How can a small protein satisfy the backbone hydrogen-bonding groups of another protein's strands while also fitting the greasy, polar and charged side chains around them? That is the problem at this site on a bacterial NADP-dependent oxidoreductase domain-containing protein, and the candidate partner is a 65-residue minibinder.

Target sequence, possibly one domain of the protein: MEKIRLGRTGLMVSRSGFGAIPIQRLDKAEAGRLLPKAYESGINFFDTARSYTDSEEKIGLALADVRGEILLATKGKGENRKKVLEDLEMSLRLLRTDYVDLLQIHNLKAPLDPEEPDGAYQGLLAAREKRMTRFIGMTTHRLDVALEAAASGLYDTVQFPLSMISAEKDLGLIAA

Starting binder: MDDDYRYDIQLLFGKDEKGKKKILVIAYEESKKGPEPIEDAEWDPSKNVVHIKFPSGRKLTIRLN

Predicted starting complex, target first:
Amino acid sequence: MEKIRLGRTGLMVSRSGFGAIPIQRLDKAEAGRLLPKAYESGINFFDTARSYTDSEEKIGLALADVRGEILLATKGKGENRKKVLEDLEMSLRLLRTDYVDLLQIHNLKAPLDPEEPDGAYQGLLAAREKRMTRFIGMTTHRLDVALEAAASGLYDTVQFPLSMISAEKDLGLIAA
Amino acid sequence: MDDDYRYDIQLLFGKDEKGKKKILVIAYEESKKGPEPIEDAEWDPSKNVVHIKFPSGRKLTIRLN
Repeated sequence: MEKIRLGRTGLMVSRSGFGAIPIQRLDKAEAGRLLPKAYESGINFFDTARSYTDSEEKIGLALADVRGEILLATKGKGENRKKVLEDLEMSLRLLRTDYVDLLQIHNLKAPLDPEEPDGAYQGLLAAREKRMTRFIGMTTHRLDVALEAAASGLYDTVQFPLSMISAEKDLGLIAA
Repeated sequence: MDDDYRYDIQLLFGKDEKGKKKILVIAYEESKKGPEPIEDAEWDPSKNVVHIKFPSGRKLTIRLN
């Protein structure tokens, strides 16, 4: 598995991450068993979201003592600058950390206007400037939105569900 | 949210510090004991396919055109 060195900690990012959607179905005790087991198996990238009910809290409780050895990604709604920052502040509290490694705007249905002073993209920039996140990105279920985001150069990451693709042609993002 | 997907797979597209394209596979395999992390994943840029190995031993290959 290819890995990426993380700064002065020397941490390597696994080529796979653990998504937190199924954590919603677990109680806190079950999550407290599963998440450390995933970490011990070599997963060091954990992806959650404000909309995943209490999964951020479960991750924070289970993995707080290894924060420096993992990467955390979370997501918030792309309503506006203020809401992006408010969602992130709640995420940081629940994750028991001062920062995440990746903040993404969740499930965009149309491109963001990066020039809007109170827009959600400016919220991502503010979060990065304040060092509340290291990287910024977006997720979408719409291929056209994903392609435009990738072409824009505005984001460090773009996330797209494979189950929505149903075929390989939908991932022109990589060719671009 | 109840989910029966064996292949609930998200692809995170990005670039490293040198501008090289990277894909991170975010997924899990549902097992009798609940969700488990996948064992390995690899993007082959020459054929533009993603190979995924599940802890059950099953494999999945996905073409990205």

All structures and binding changes here are a computer model's predictions, not measurements.

At the start, the binder's first strand pairs its backbone with target Val158, Phe160 and Leu162, and its second strand pairs with target Arg15 and Gly17. The binder loop that follows rests against target Pro22, Leu34 and Ala38. Each variant is made from the running best, initially the starting design, and compared with it. Substitutions are always in the binder.

Problem: What happens when p.Gln10His, p.Leu24Phe and p.Ala41Val alter the first, second and third strands together?

Solution: The predicted effect is negative. In the running best, binder Gln10 lies against target Gln159 and Pro161, binder Leu24 meets target Arg15, Ser16 and Phe45, and binder Ala41 only grazes target Arg15 and Ser16. The new rings and branched side chain may be hard to accommodate, but the variant cannot be placed reliably on the target, so crowding remains a guess.

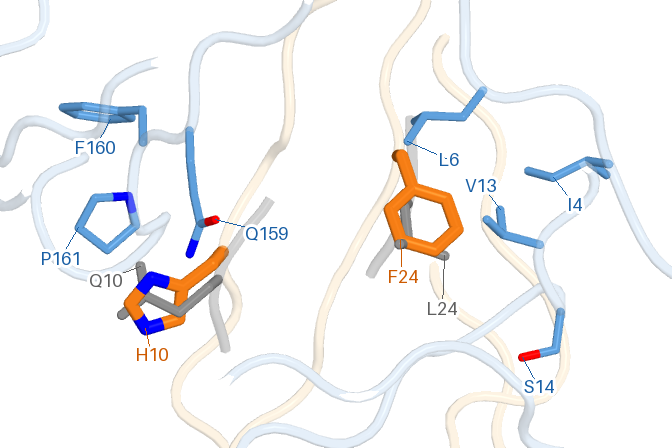
The substitutions p.Leu24Phe and p.Gln10His, with old side chains gray, new ones orange, and target residues including Ile4, Val13, Gln159 and Pro161 blue. Dashes in these pictures mark polar contacts in a single prediction; the text goes by what most predictions agree on, which may be fewer bonds.

Problem: How does p.Leu24Phe fare when paired with p.Gln10Tyr instead?

Solution: This pair also has a negative predicted effect, and no dependable complex emerges. Aromatic rings again replace the binder's glutamine beside target Gln159 and its leucine beside target Phe45. Both variants contain Phe24, which makes it a suspect, but both also alter position 10, so neither position can take the blame alone.

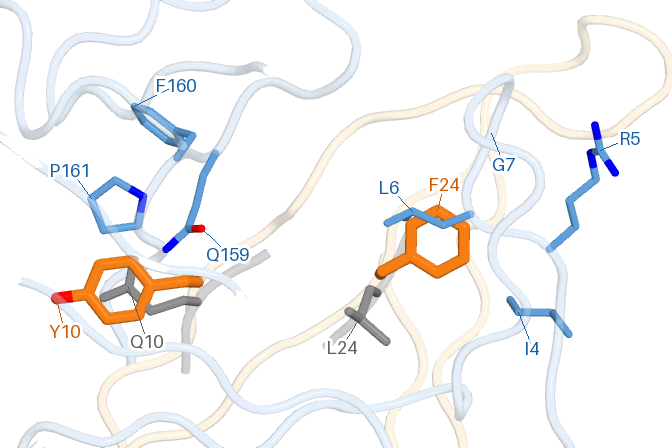
The substitutions p.Leu24Phe and p.Gln10Tyr, with target Ile4 through Gly7 and Gln159 through Pro161.

Problem: What does p.Leu12Ser do on its own in the first strand?

Solution: Its predicted effect is negative. Binder Leu12 nestles among target Phe45, Leu102, Thr157 and Gln159. The serine variant has no trustworthy placement, but a short polar side chain would probably leave this largely hydrophobic patch unfilled and offer its hydroxyl little in exchange for water.

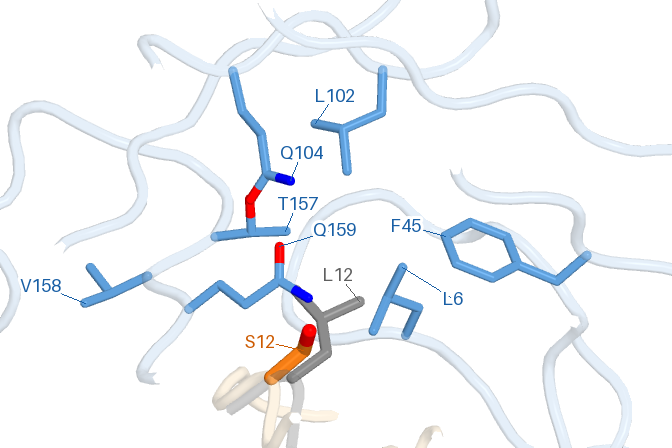
The substitution p.Leu12Ser, with target residues including Phe45, Leu102, Thr157 and Gln159.

Problem: What follows from combining p.Ile9Met in the first strand with p.Ile26Ser in the second?

Solution: The prediction is negative. Binder Ile9 meets target Leu162 through both backbone hydrogen bonding and packing, while binder Ile26 covers target Gly17, Phe45 and Asp47. Isoleucine branches close to the backbone, which suits a strand. Losing that shape at both positions, along with hydrophobic surface at 26, could explain the result, although the new contacts are too uncertain to check.

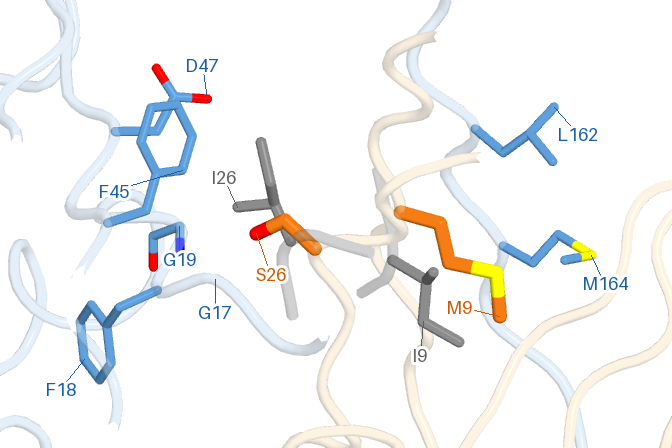
The substitutions p.Ile26Ser and p.Ile9Met, with target residues including Gly17, Phe45, Asp47 and Leu162.

Problem: How does the binder respond to p.Lys21Glu in the second strand plus p.Arg63Lys in the fifth?

Solution: Together they have a negative predicted effect. Binder Lys21 hydrogen-bonds to the backbone of target Ile174, and binder Arg63 leans on target Glu168. Glutamate reverses the charge and cannot donate a hydrogen bond as lysine does, so it looks like the harsher change. With no reliable complex and neither substitution tested alone, that is only an inference.

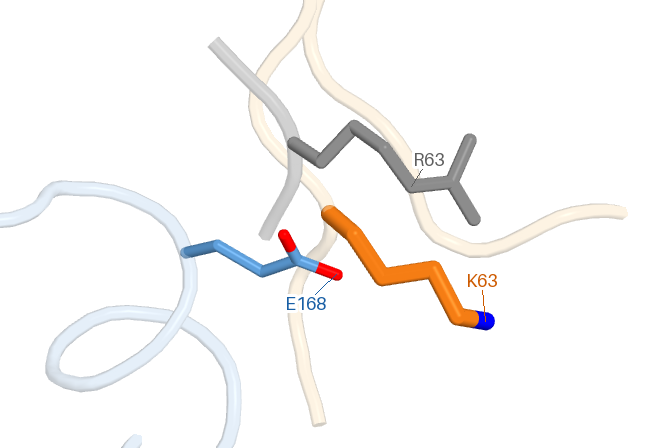
The substitution p.Arg63Lys, with target Glu168.

Problem: What is the effect of p.Ile9Phe in the first strand with p.Asp40Asn in the third?

Solution: The predicted effect is negative, and the starting design remains the running best. Binder Ile9 sits against target Leu162, whereas binder Asp40 only brushes target Met1 and Arg15. The variant's position on the target is unresolved. As with methionine, phenylalanine may fit position 9 less well than isoleucine, but another substitution clouds each comparison.

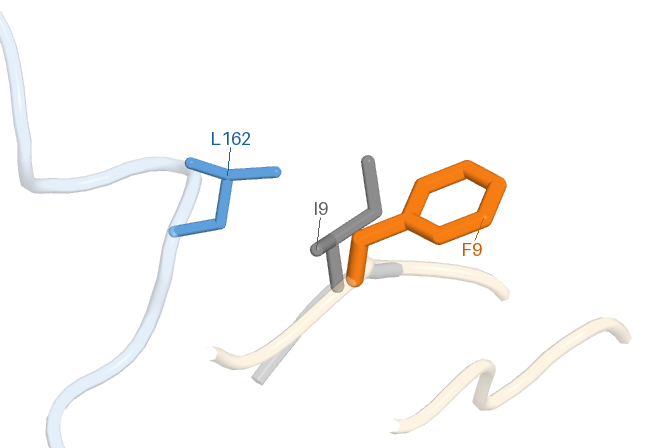
The substitution p.Ile9Phe, with target Leu162.

Problem: What does p.Lys22Ser do on its own in the second strand?

Solution: The predicted effect is positive, and this variant becomes the running best. Binder Lys22 has no lasting contact with the target, whereas serine hydrogen-bonds to the backbone of target Arg5 and Gly7. A hydroxyl held close to the strand probably reaches these groups more easily than a long, flexible lysine can. New packing also appears between binder Leu12 and target Leu6, binder Phe13 and target Val158, and binder Tyr28 and target Ile21.

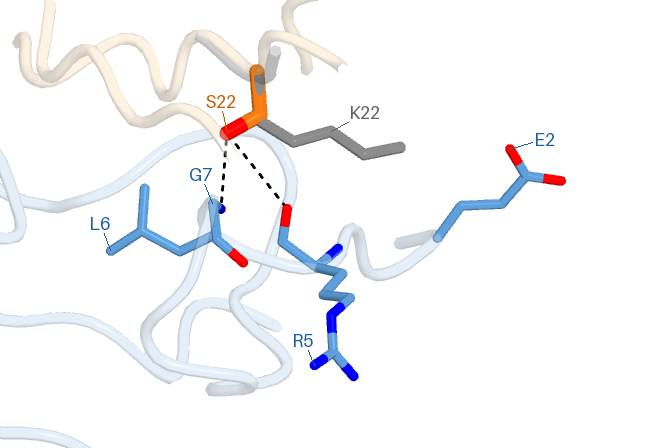
The substitution p.Lys22Ser, with target Glu2, Arg5, Leu6 and Gly7.

Problem: What happens with p.Ala27His in the second strand and p.Thr61Tyr in the fifth?

Solution: The predicted effect comes out negative. Binder His27 retains alanine's backbone pairing with target Gly17, extends it to target Gly19, and both touches and hydrogen-bonds to target Ser16. Binder position 61 makes no persistent contact in either form.

However, the binder shifts. Its Asp3 and Asp4 reach target His141 and Tyr52, while its Phe13 loses packing with target Val158 and its Tyr28 and Pro35 leave target Pro22. Making room for histidine may cost more than the added contacts return.

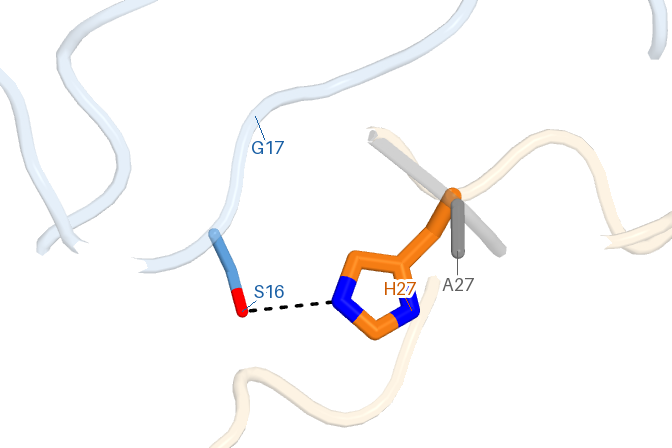
The substitution p.Ala27His, with target Ser16 and Gly17.

Problem: How do p.Gln10Asp and p.Ala27Gly fare together in the first and second strands?

Solution: The predicted effect is strongly positive, and both enter the running best. Binder Asp10 keeps glutamine's packing with target Gln159 and Pro161, adds target Phe160, and hydrogen-bonds to target Gln159, whose amide is a natural partner for a carboxylate. Binder Gly27 pairs with the backbone of target Gly19 as well as Gly17, perhaps because having no side chain lets the strands approach closely.

Binder Tyr28 gains target Phe18, although binder Leu11 loses packing with target Leu162 and binder Asp40 loses a salt bridge to target Arg15. The credit belongs to the pair. Since His27 also bonds to target Gly19, that bond alone does not guarantee a gain.

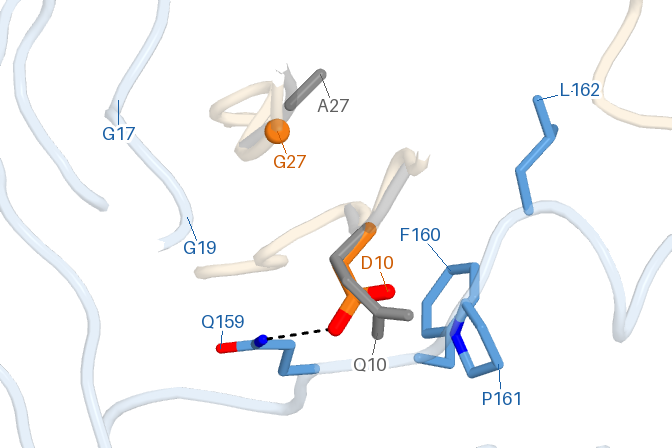
The substitutions p.Gln10Asp and p.Ala27Gly, with target Gly17, Gly19 and Gln159 through Leu162.

Problem: What does p.Glu17Ser do in the loop between the first two strands?

Solution: It has a negative predicted effect. Binder Glu17 makes only glancing contact with target Arg8, and serine finds no steady partner. Elsewhere, binder Asp16 leaves target Gly7, and target Arg15 trades its salt bridge with binder Glu42 for one with binder Asp40. A lost charge attraction to target Arg8 may contribute, but the contacts give no clear explanation.

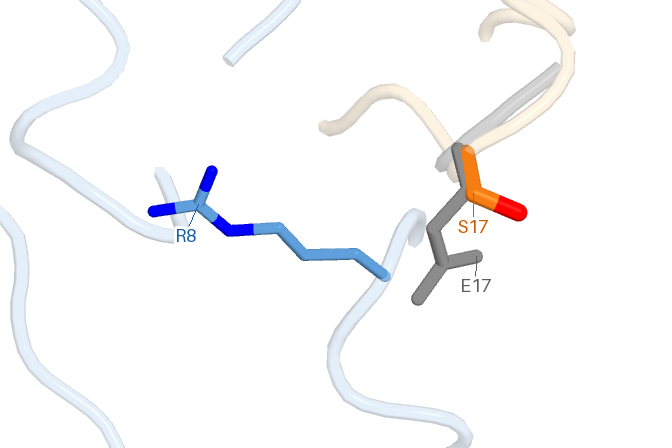
The substitution p.Glu17Ser, with target Arg8.

Problem: What happens when the second strand receives p.Ile26His, p.Gly27Ile and p.Glu30Asp?

Solution: The predicted effect is strongly negative, with no credible bound arrangement. In the running best, binder Ile26 rests on target Phe45 and Asp47, binder Gly27 pairs with target Gly17 and Gly19, and binder Glu30 forms a salt bridge with target Arg25. Histidine adds polarity, isoleucine adds bulk where the backbones meet, and aspartate shortens the reach of the charge. Any of these could contribute.

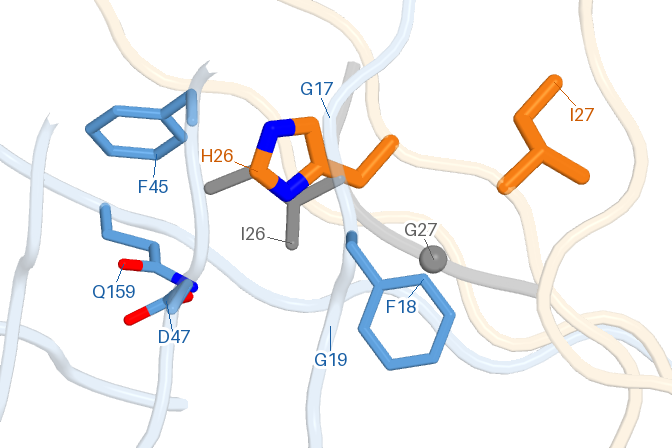
The substitutions p.Ile26His and p.Gly27Ile, with target residues including Gly17, Gly19, Phe45 and Asp47.

Problem: What results from p.Leu24Val and p.Tyr28Trp in the second strand, with p.Ile62Val in the fifth?

Solution: The prediction is positive, and all three are carried forward. Binder Leu24 touches target Val13, Arg15, Ser16 and Phe45, whereas the smaller valine settles against the hydrophobic target residues Ile4 and Val13. Binder Trp28 keeps tyrosine's contacts with target Phe18, Ile21 and Pro22, and its broader ring system also covers target Gly19. Binder Val62 stays against target Leu162.

Elsewhere, binder Leu11 and Pro35 gain packing with target Leu162 and Leu34, and the backbone of binder Ile38 bonds to target Ser16. Binder Asp10 loses target Pro161, and binder Glu42 loses its salt bridge to target Arg15. A better hydrophobic fit plausibly outweighs these losses, though no single substitution can be credited.

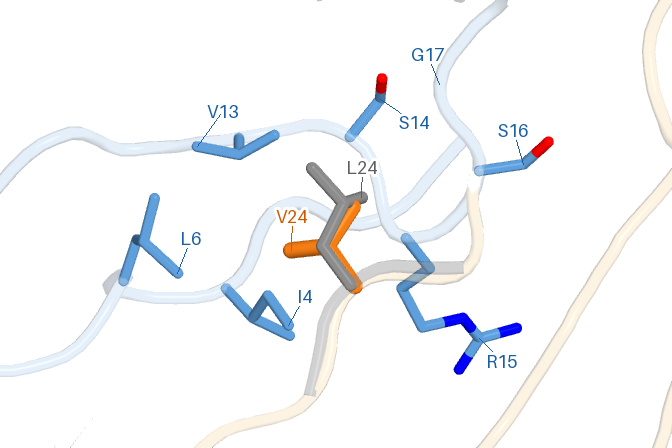
The substitution p.Leu24Val, with target residues including Ile4, Val13, Arg15 and Ser16.

Problem: What does p.Ala41Ser do on its own in the third strand?

Solution: The predicted effect is about neutral, so the running best keeps alanine. Serine preserves the hydrogen bond from the binder's backbone to target Arg15, and its hydroxyl bonds to that arginine's backbone and to target Ser16. Meanwhile, binder Ile38 loses its backbone bond to target Ser16. This exchange of partners, together with the cost of taking a hydroxyl out of water, may leave little net gain.

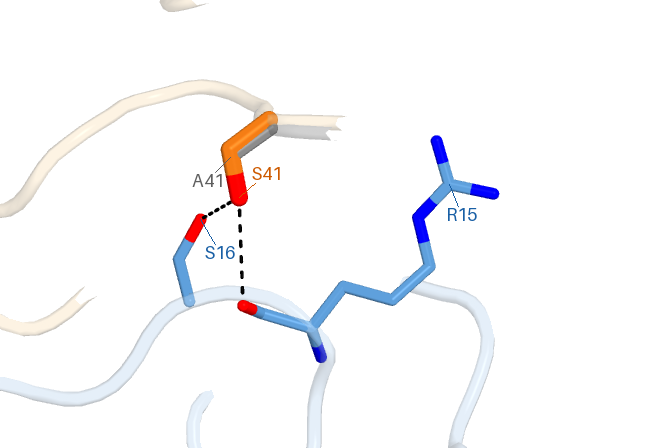
The substitution p.Ala41Ser, with target Arg15 and Ser16.

Problem: How does p.Ala41Ser fare alongside p.Pro35Ile, in the loop after the second strand?

Solution: The pair has a positive predicted effect and joins the running best. Binder Ile35 keeps proline's contacts with target Pro22, Leu26 and Leu34 and reaches target Phe18, which binder Pro37 gives up. Binder Ser41 bonds much as before, now also through its backbone to target Ser16, and binder Ile38 again loses its bond there. Because serine alone is neutral, the gain probably comes from isoleucine filling the hydrophobic patch, though the two may cooperate.

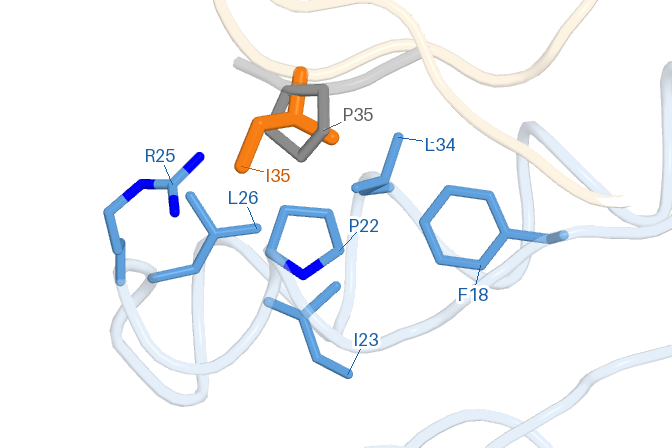
The substitution p.Pro35Ile, with target residues including Phe18, Pro22, Leu26 and Leu34.

Problem: What follows from p.Asp16Ala in the first strand, p.Phe54Gln in the fourth and p.Leu64Ala in the tail?

Solution: A strongly negative effect is predicted, and none is kept. Binder Asp16 lies against target Gly7, whereas alanine merely skims target Ala175. Binder Leu64 contacts target Ile165, whereas alanine meets target Leu162. Binder position 54 has no regular target partner either way, so glutamine there may act by disturbing the binder's own fold.

Binder Phe13 and Lys15 gain packing, but binder Ile26, Trp28 and Ile38 lose it with target Gly17, Gly19 and Ser16, respectively. The disturbance appears to spread across the interface and cannot be assigned to one substitution.

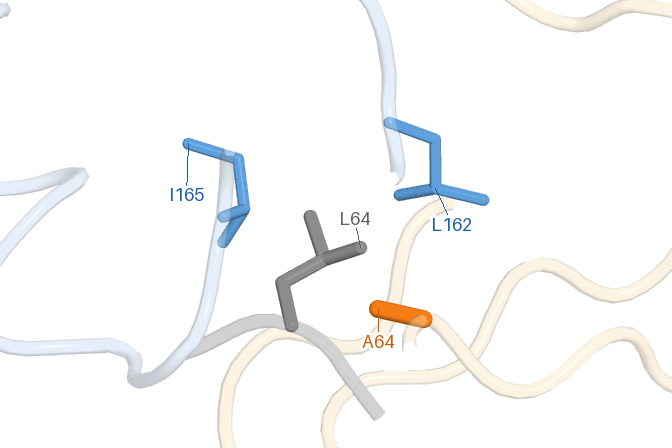
The substitution p.Leu64Ala, with target Leu162 and Ile165 and the old binder superimposed on the new pose.

The overall best design carries p.Gln10Asp, p.Lys22Ser, p.Leu24Val, p.Ala27Gly, p.Tyr28Trp, p.Pro35Ile, p.Ala41Ser and p.Ile62Val. Relative to the start, their combined predicted effect is strongly positive, and the interface is modelled with confidence.

Final binder: MDDDYRYDIDLLFGKDEKGKKSIVVIGWEESKKGIEPIEDSEWDPSKNVVHIKFPSGRKLTVRLN

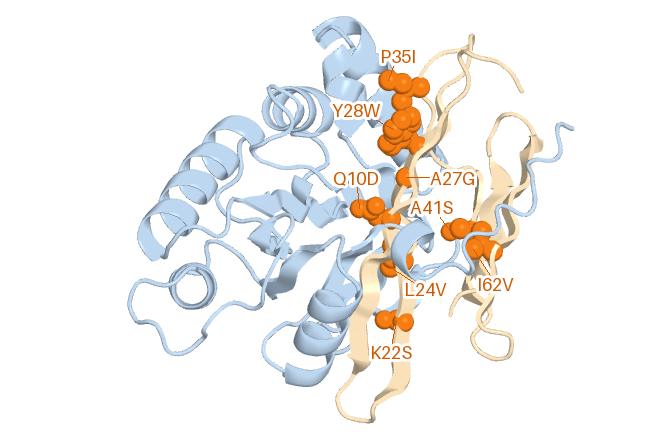
The whole final complex, with the target pale blue, the binder pale orange and side chains that differ from the start as orange spheres.

The predictions favor a binder that pairs one strand with target Val158, Phe160 and Leu162 and another with target Arg15, Gly17 and Gly19. Along those binder strands, the clearest evidence supports a hydrophobic Leu12 facing target Phe45 and Leu102, and a small hydrogen-bonding Ser22 beside the target's backbone. A short acceptor at binder position 10 and glycine at 27 are favored as a pair.

Around this pairing, the favored binder has branched hydrophobic side chains at 9, 24, 26, 35 and 62 and a broad aromatic one at 28. It retains Glu17, keeps Glu30 opposite target Arg25, and keeps Leu64 against target Ile165. Most of these preferences rest on combined substitutions and are correspondingly less certain.

The predictions disfavor serine at binder positions 12 and 17. More tentatively, they argue against rings at 10 and 24, polarity at 26, bulk at 27, charge reversal at 21, and replacing Asp16, Phe54 and Leu64 together. Added hydrogen bonds appear most useful when the surrounding packing stays largely intact.